Substitutions in a nanobody directed at HypA

The nanobody covered a mostly helical patch of the hydrogenase maturation factor HypA from Eubacteriales. There the start of the target chain and a later helix presented a shared hydrophobic surface, with charged side chains around its rim. All structures and binding outcomes below came from computation, and none was measured.

Target sequence, possibly a single domain: MHELPIMEDVLNIVVDFGLRNNANKIVKINLRASALSGIIPKWATIFFKMISRDTIAQDAILEFAISPIRVNCRDCFQESDIQTNPPVFVCSACGSDEVSILSGRDLRIESIGIL

Starting nanobody, numbered sequentially along the chain: QVQLQESGGGLVQPGGSLTLSCAASGYTSNIPLMGWFRQAPGKENEGVAAIFVGDGSPTYADSVKGRFTISRDNAKDTVYLRMNSLKPEDTAIYYCASVVRNPSLRRYEMYWGQGTQVTVSS

This is the structural model for those sequences.
């Protein structure tokens, strides 16, 4: 289970940001997660609700944008996104399985709404 | 400092029912969330259901919603998972988990039970 420590890091970052900017409350957190991160937004949101209690981020709304996995084909040299869930690592243009993964495994905070 | 003991697993036919229980003991005053996770052979651990201790709000994985019910007996520090309409796909080791606030480290930690096997087979 990896959502809990990731959400603790998010909390620390947004609370620190809010305090440094004299915010009274964090109302929204926009997150971008790679499809390779393995983040399940439903469980991440539940963990964030739990850990954010009694902080300025309590009741903040989380919004997740999931970035698709991007690959480069070693046979046809086209870049493409992996569209399958679970991911099947094949070139969408020619069907080759000789692909190199271009995407990272990261999660990042895109923006923080404060009051 | 939290110990979790599951019980209630077993062998059941498709369409059958089981109720799992998980008793928490030790230092239980800082448990805001308890739940059930499962691991089927060759699959990753997945969340099944969770319940907030404060308001009793339940959450379910989509695969079990409408069939499983999580509940808590506050007086006994015990969480139950009533599983109805069981399918072969529900076959797994079911783990009780609690999330505990560690005030010395100012972070949350997960504690796990040893697991109880649920097998749904003819």
């Amino acid at each position: 289970m990896h959502e809990l420590p990731i959400m603790e890091d998010v909390l620390n970052i947004v609370v620190d940001f809010g305090l440094r900017n004299n915010a009274n409350k964090i109302v929204k957190i926009n997150l971008r997660a790679s499809a390779l991160s393995g983040i399940i937004p439903k469980w991440a949101t539940i963990f964030f609700k739990m850990i954010s209690r009694d902080t300025i981020a309590q009741d903040a709304i989380l919004e997740f944008a999931i970035s698709p996995i991007r690959v480069n084909c070693r046979d046809c040299f086209q870049e493409s996104d992996i569209q399958t869930n679970p991911p099947v690592f094949v070139c969408s243009a020619c069907g080759s399985d000789e692909v190199s993964i271009l995407s990272g495994r990261d999660l990042r905070i895109e923006s923080i709404g404060i009051l | 400092q939290v110990q979790l003991q599951e019980s209630g697993g077993g062998l059941v036919q498709p369409g059958g029912s089981l109720t799992l229980s998980c008793a928490a003991s030790g230092y239980t005053s800082n448990i805001p969330l308890m739940g059930w996770f499962r691991q089927a052979p060759g699959k990753e651990n997945e969340g099944v259901a969770a319940i907030f201790v404060g308001d009793g709000s339940p959450t379910y994985a989509d695969s079990v919603k409408g069939r499983f019910t999580i509940s808590r007996d506050n007086a006994k520090d015990t969480v139950y998972l009533r599983m109805n309409s069981l399918k072969p796909e529900d076959t797994a080791i079911y783990y009780c988990a609690s999330v505990v606030r560690n005030p010395s480290l100012r972070r949350y930690e997960m504690y796990w039970g040893q697991g109880t096997q649920v097998t749904v087979s003819s």

At the start, the binder's Pro32 and Leu33 in CDR1, Phe52 in CDR2, and Val99 and Tyr108 in CDR3 surrounded target Met50. Binder Met110 lay against target Met1 and Leu4, and framework Asp62 formed a salt bridge with target Lys42. Each round modified the best design so far, initially this one.

Round 1 made Leu33→Met and Val99→Ile. Predicted affinity was about unchanged, and neither was kept. Leu33 had packed against target Ile46, Phe47 and Met50, whereas methionine held only Met50. Isoleucine at 99 added target Leu4 and Phe47 to valine's contact with Met50, while binder Phe52 lost target Lys49. The gains and losses may have cancelled.

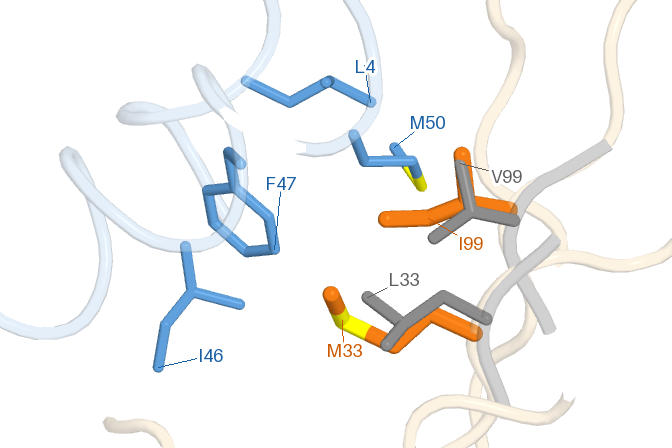
Leu33→Met and Val99→Ile near target Leu4, Ile46, Phe47 and Met50, with old side chains gray, new ones orange and target residues blue. Each close-up shows one of several predicted models, with close polar atoms joined by dashes; only those that persist from model to model count as bonds in the text.

Round 2 made Val99→Leu. Modelled binding trailed that of the best design so far, and valine stayed. Valine had rested on target Met50, but the variant could not be placed reliably. Leucine branches farther from the backbone than valine or isoleucine, so shape may have mattered as well as hydrophobicity.

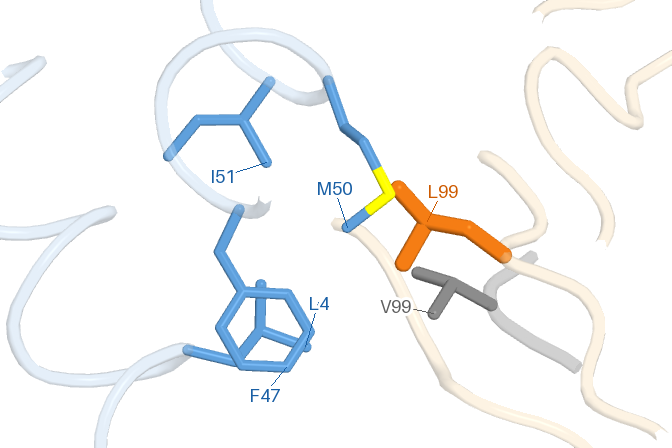
Val99→Leu beside target Leu4, Phe47, Met50 and Ile51.

Round 3 made Val99→Asp. Versus the best design so far, it was predicted to bind worse and was dropped. No dependable binding geometry emerged. A carboxylate in place of valine would have had to shed water beside target Met50 without an evident partner for its charge.

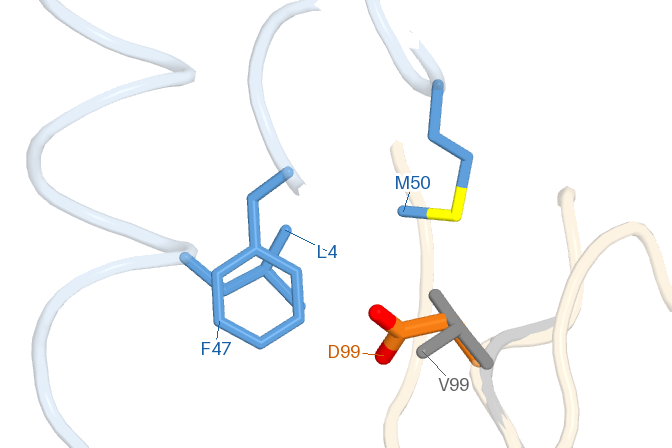
Val99→Asp, overlaid on the earlier design's pose, with target Leu4, Phe47 and Met50.

Round 4 combined Pro32→Trp and Val99→Phe. Following these substitutions, the target was expected to be bound less well, and both were discarded. The two original side chains had been compact neighbors of target Met50. Large rings may have crowded it, but the variant's placement was uncertain and neither substitution could be singled out.

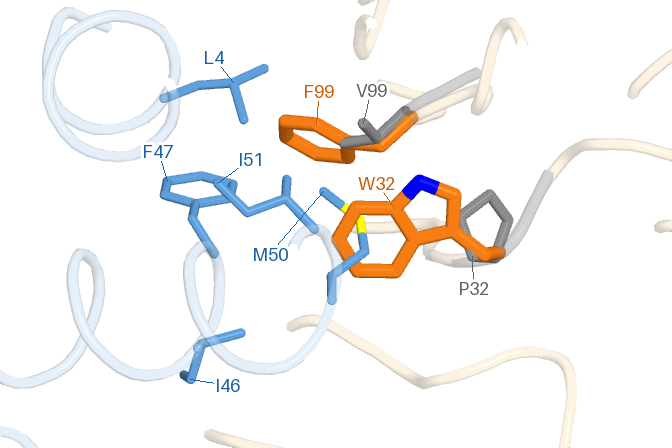
Pro32→Trp and Val99→Phe, overlaid on the earlier design's pose, with target Leu4, Ile46, Phe47, Met50 and Ile51.

Round 5 paired Phe52→Leu with Arg107→Val in CDR3. Computed affinity was reduced, and the pair was set aside. Phe52 had spanned target Ile46, Lys49 and Met50, while Arg107 had only grazed target Glu8. The variant gave no trustworthy complex. Losing the broad ring, or the positive charge near Glu8, could have been responsible.

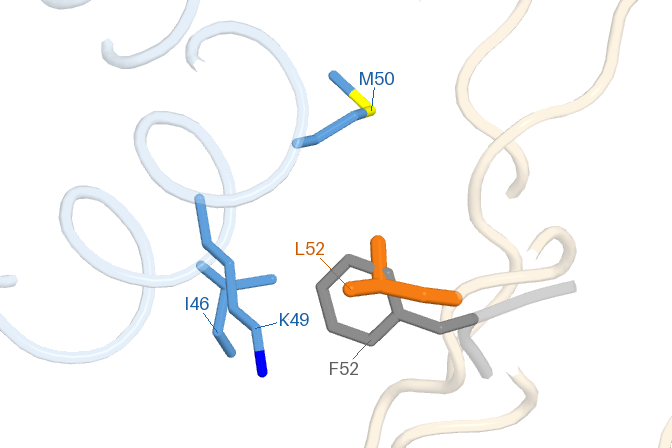
Phe52→Leu beside target Ile46, Lys49 and Met50.

Round 6 made Leu33→Ile. Predicted binding fell short of the best design so far, so leucine remained. Its packing on target Ile46, Phe47 and Met50 gave way to an unresolved arrangement. The two residues are isomers, which suggested that branching next to the backbone suited this position poorly.

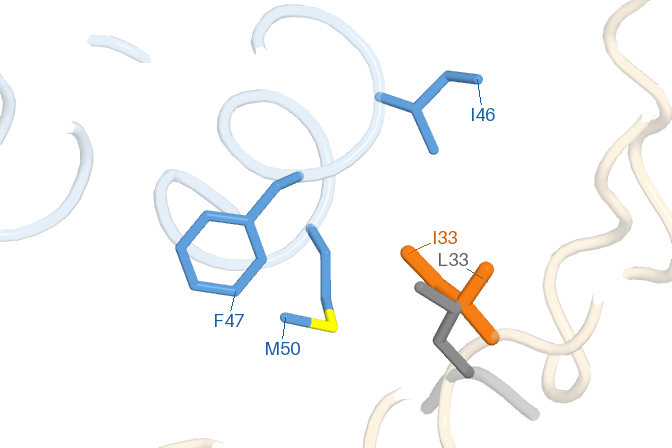
Leu33→Ile beside target Ile46, Phe47 and Met50.

Round 7 made Leu33→Arg. Against the best design so far, it bound worse in the model and was not retained. Its position on the target was undetermined. Arginine would have brought a charge into the nonpolar group of target Ile46, Phe47 and Met50, probably at a high desolvation cost.

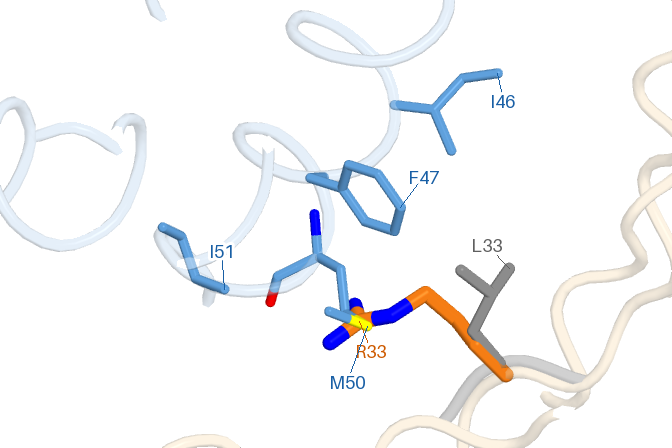
Leu33→Arg, overlaid on the earlier design's pose, with target Ile46, Phe47, Met50 and Ile51.

Round 8 made Leu33→Phe. With this substitution, the target was predicted to be bound about as well as before, and leucine was left in place. The ring kept target Phe47 and Met50 but gave up Ile46, while binder Val99 gained target Leu4. The position apparently tolerated a larger nonpolar side chain without profiting from it.

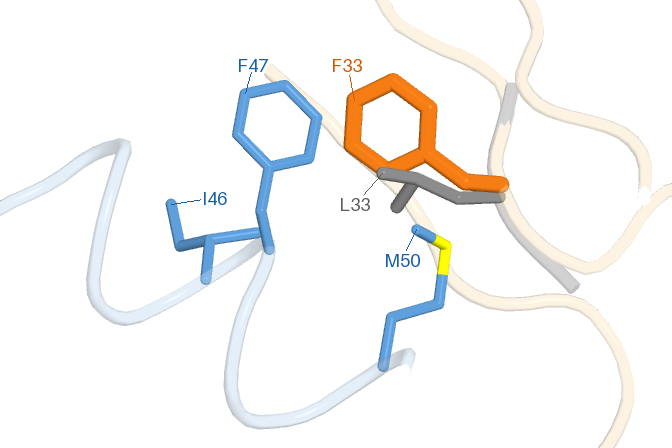
Leu33→Phe beside target Ile46, Phe47 and Met50.

Round 9 combined Val99→Tyr and Tyr108→Leu. Modelled affinity dropped, and neither went forward. Tyr108 had covered target Leu4, Met50 and Ile51, with a backbone hydrogen bond to target Glu8. The variant's contacts could not be established. Leucine may have covered too little at 108, or tyrosine may have overfilled valine's space beside Met50.

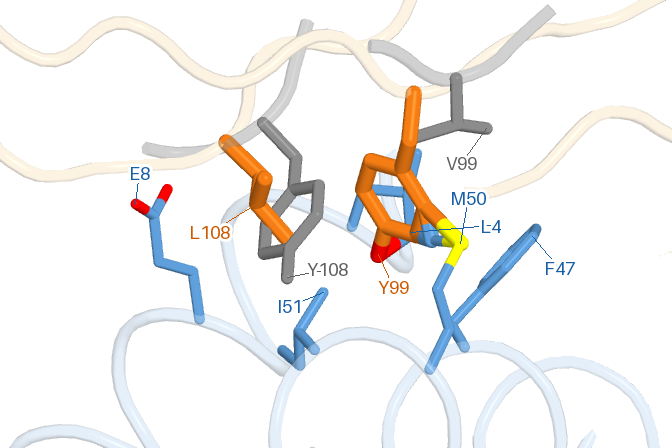
Val99→Tyr and Tyr108→Leu with target Leu4, Glu8, Phe47, Met50 and Ile51.

Round 10 combined Pro32→Phe and Tyr108→Val. Binding by this variant was computed to lag behind the best design so far, and it was abandoned. It had no well-defined placement. Added bulk beside target Met50 and lost aromatic coverage of target Leu4, Met50 and Ile51 were both plausible causes.

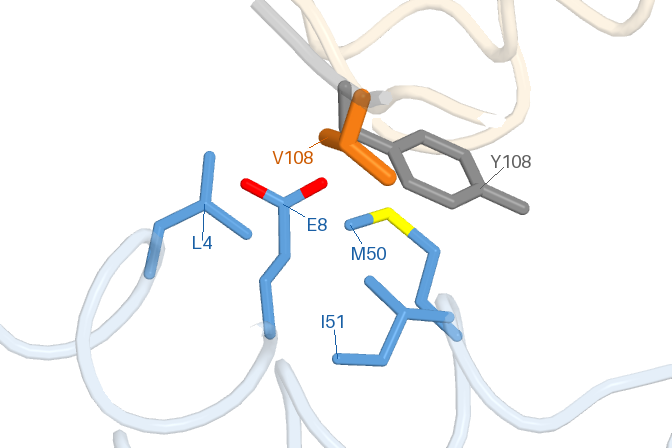
Tyr108→Val, overlaid on the earlier design's pose, with target Leu4, Glu8, Met50 and Ile51.

Round 11 paired Thr59→Ile in CDR2 with Arg107→Thr. Relative to the best design so far, the pair was expected to bind worse and was rejected. Thr59 had lain against target Lys42, Trp43 and Ile46. Isoleucine removed a hydroxyl at this partly polar edge, and threonine at 107 removed the charge near target Glu8. With no credible complex to inspect, the cause stayed open.

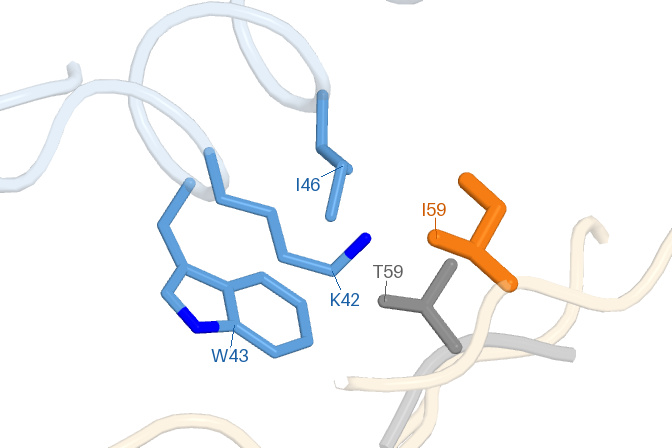
Thr59→Ile beside target Lys42, Trp43 and Ile46.

Round 12 combined Pro32→Gly with Gly54→Arg in CDR2. Following these substitutions, the target was predicted to be bound better, and both were carried forward. Gly32 only brushed target Met50, on which proline had packed. Binder Val99 gained target Leu4 and Phe47, although Leu33 lost Met50. Position 54 had made no consistent contact, but arginine now packed against target Arg53 despite their like charges, as guanidinium groups sometimes do. Freer seating of CDR1, the new rim contact, or both may have helped.

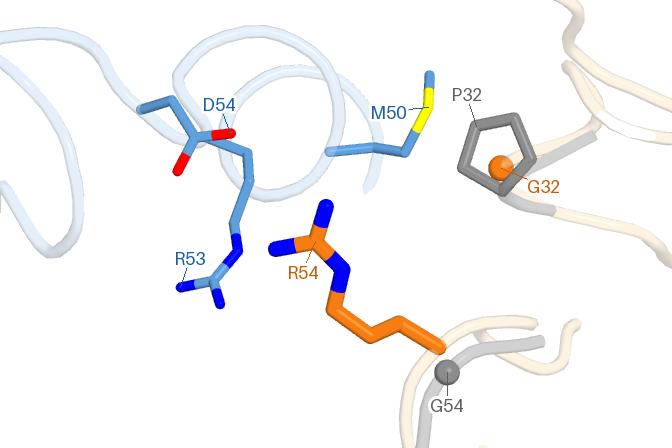
Pro32→Gly and Gly54→Arg with target Met50, Arg53 and Asp54.

Round 13 made Tyr108→Trp. Predicted affinity improved, and tryptophan joined the best design so far. Like the tyrosine in the preceding design, it packed on target Leu4, Glu8, Met50 and Ile51 and made the backbone hydrogen bond to Glu8. Binder Leu33 regained target Met50, and Thr59 lost target Lys42. Since the partners at 108 were the same, the larger indole probably covered them more fully.

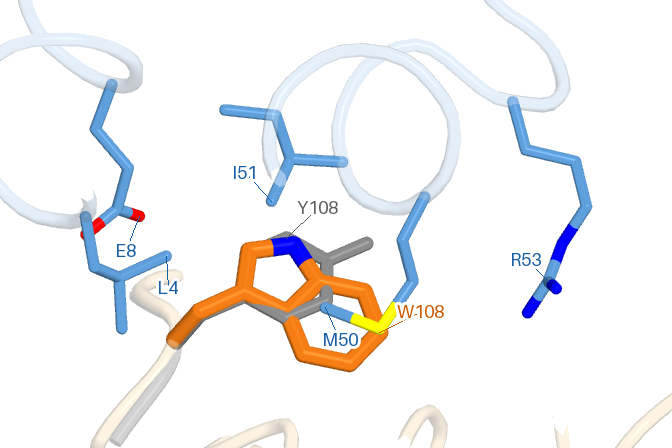
Tyr108→Trp with target Leu4, Glu8, Met50, Ile51 and Arg53.

Round 14 combined Gly32→Ser and Met110→Lys. Modelled binding trailed the best design so far by a wide margin, and both were dropped. Gly32 had been at the fringe of target Met50, and Met110 had by then been packing on target Met1 and Phe47. The variant could not be positioned with confidence. A lysine charge in that nonpolar spot was a likely cost, though serine may also have contributed.

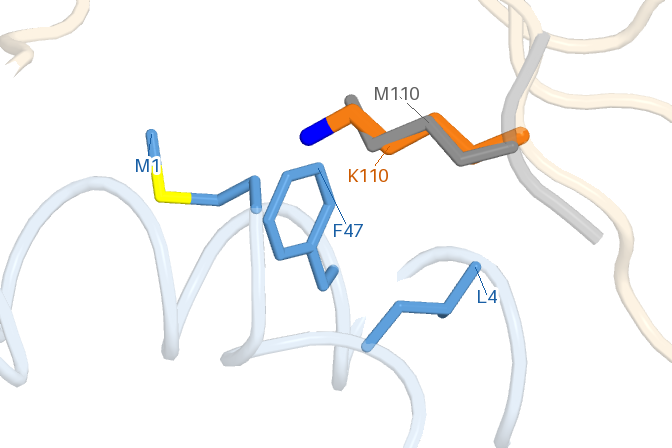
Met110→Lys beside target Met1, Leu4 and Phe47.

Round 15 made Gly32→Tyr. Versus the best design so far, it was predicted to bind far worse, and glycine stayed. Tyrosine packed on target Met50, which glycine had hardly reached. However, binder Leu33 lost Met50, and Phe52 lost both Met50 and target Lys49. The ring seemed to win its contact by displacing its neighbors, consistent with the earlier aromatic variants at 32.

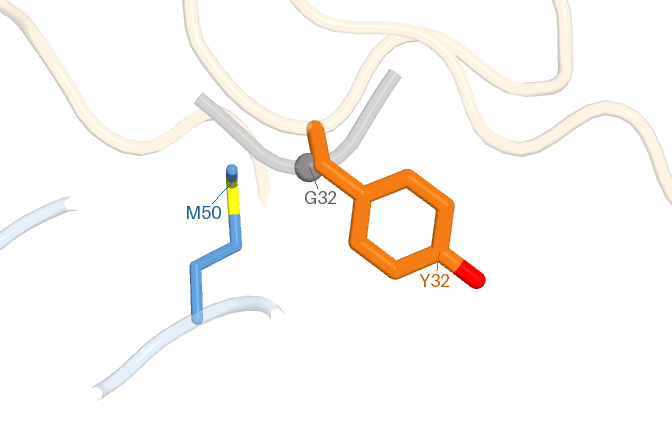
Gly32→Tyr beside target Met50.

Round 16 paired Arg101→Trp in CDR3 with Trp108→Tyr. After these substitutions, the target was expected to be bound less well, and neither was adopted. Arg101 had skimmed target Glu8, while tryptophan there found no lasting partner. Tyr108 kept the contacts of Trp108, but binder Leu33 again lost target Met50. Undoing round 13 could account for the decline, leaving the effect at 101 unclear.

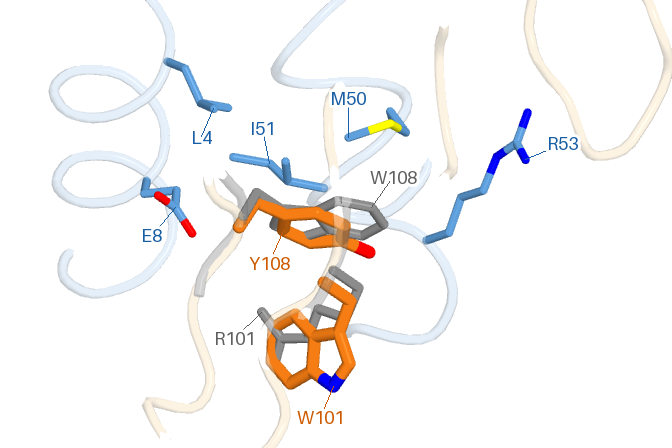
Arg101→Trp and Trp108→Tyr with target Leu4, Glu8, Met50, Ile51 and Arg53.

Round 17 combined Leu33→Tyr and Arg54→Tyr. Computed affinity was greatly reduced, and both were discarded. Tyr33 kept target Ile46 and Met50 and hydrogen-bonded to the Ile46 backbone, but lost Phe47. Tyr54 still packed on target Arg53 but lacked the salt bridge to target Asp54 that binder Arg54 had by then formed. Elsewhere, binder Ala50 lost target Trp43 and Phe52 lost Ile46, while binder Asp55 paired with target Lys49 and Thr59 regained Lys42. The new contacts apparently did not repay the lost packing and charge pairing.

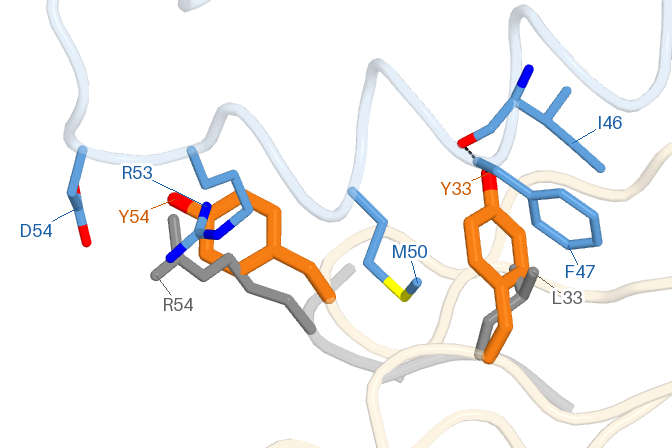
Leu33→Tyr and Arg54→Tyr with target Ile46, Phe47, Met50, Arg53 and Asp54.

Round 18 paired Ser57→Glu in CDR2 with Leu105→Thr in CDR3. Predicted binding surpassed that of the best design so far, and both were kept. Serine had lacked a regular partner, whereas glutamate formed a salt bridge with target Lys49. Position 105 had no stable contact before or after. Binder Arg107 gained packing and a salt bridge with target Glu8, and target Trp43 exchanged binder Thr59 for framework Phe37. Glu57 offered the more direct explanation, but Thr105 might have altered how CDR3 sat, and neither was tested alone.

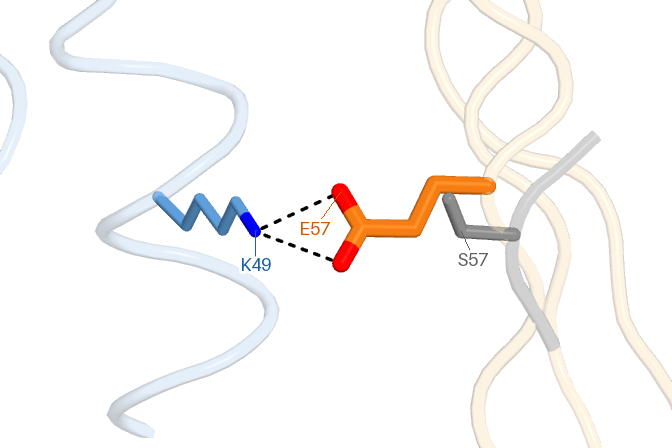
Ser57→Glu beside target Lys49.

Round 19 combined Ser29→Lys in CDR1 and Gly56→Asn in CDR2. Compared with the best design so far, the pair bound about equally well in the model and was not taken up. Neither position engaged the target consistently before or after, which probably explained the indifference.

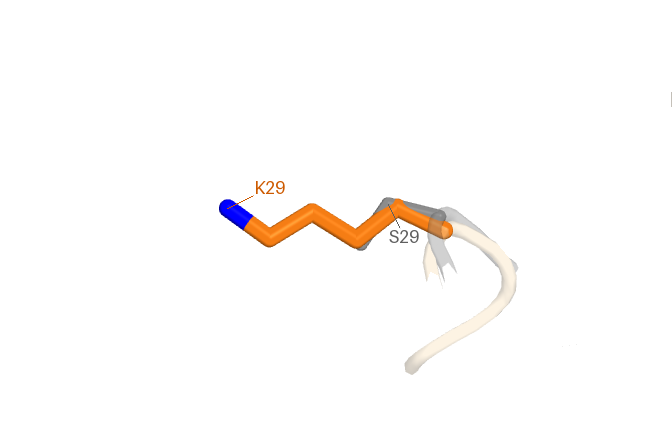
Ser29→Lys, with no target residue near enough to be drawn.

The best design overall came from round 18 and carried Pro32→Gly, Gly54→Arg, Ser57→Glu, Leu105→Thr and Tyr108→Trp. It was predicted to bind far better than the starting nanobody, although its modelled interface was only moderately certain.

Final sequence: QVQLQESGGGLVQPGGSLTLSCAASGYTSNIGLMGWFRQAPGKENEGVAAIFVRDGEPTYADSVKGRFTISRDNAKDTVYLRMNSLKPEDTAIYYCASVVRNPSTRRWEMYWGQGTQVTVSS

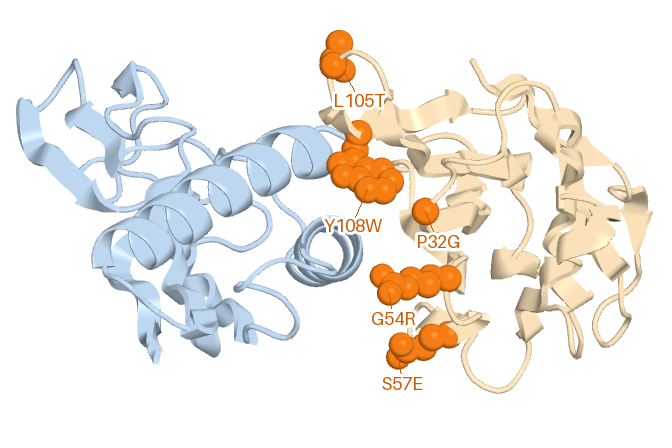
The final complex, with the target pale blue, the binder pale orange and side chains that differ from the start as orange spheres.

The predictions favored close-fitting nonpolar side chains over target Met1, Leu4, Ile46, Phe47, Met50 and Ile51. On the binder, that meant tryptophan at 108, leucine or phenylalanine at 33, and a small residue branched at the beta carbon, such as valine, at 99. Phe52 and Met110 completed this core, though their replacements were tested only in pairs. Glycine at 32 appeared to leave these residues room around Met50.

At the rim, the favored design matched charges. Binder Arg54 paired with target Asp54, Glu57 with target Lys49, Asp62 with target Lys42, and Arg107 with target Glu8 and Asp9, although none of these pairs was tested in isolation. The predictions argued against charges in the hydrophobic core, isoleucine at 33, leucine at 99 and large rings at 32. Less directly, they also disfavored rings at 99 and aliphatic residues at 108. A new contact was of little value when it came at the expense of the packing around target Met50.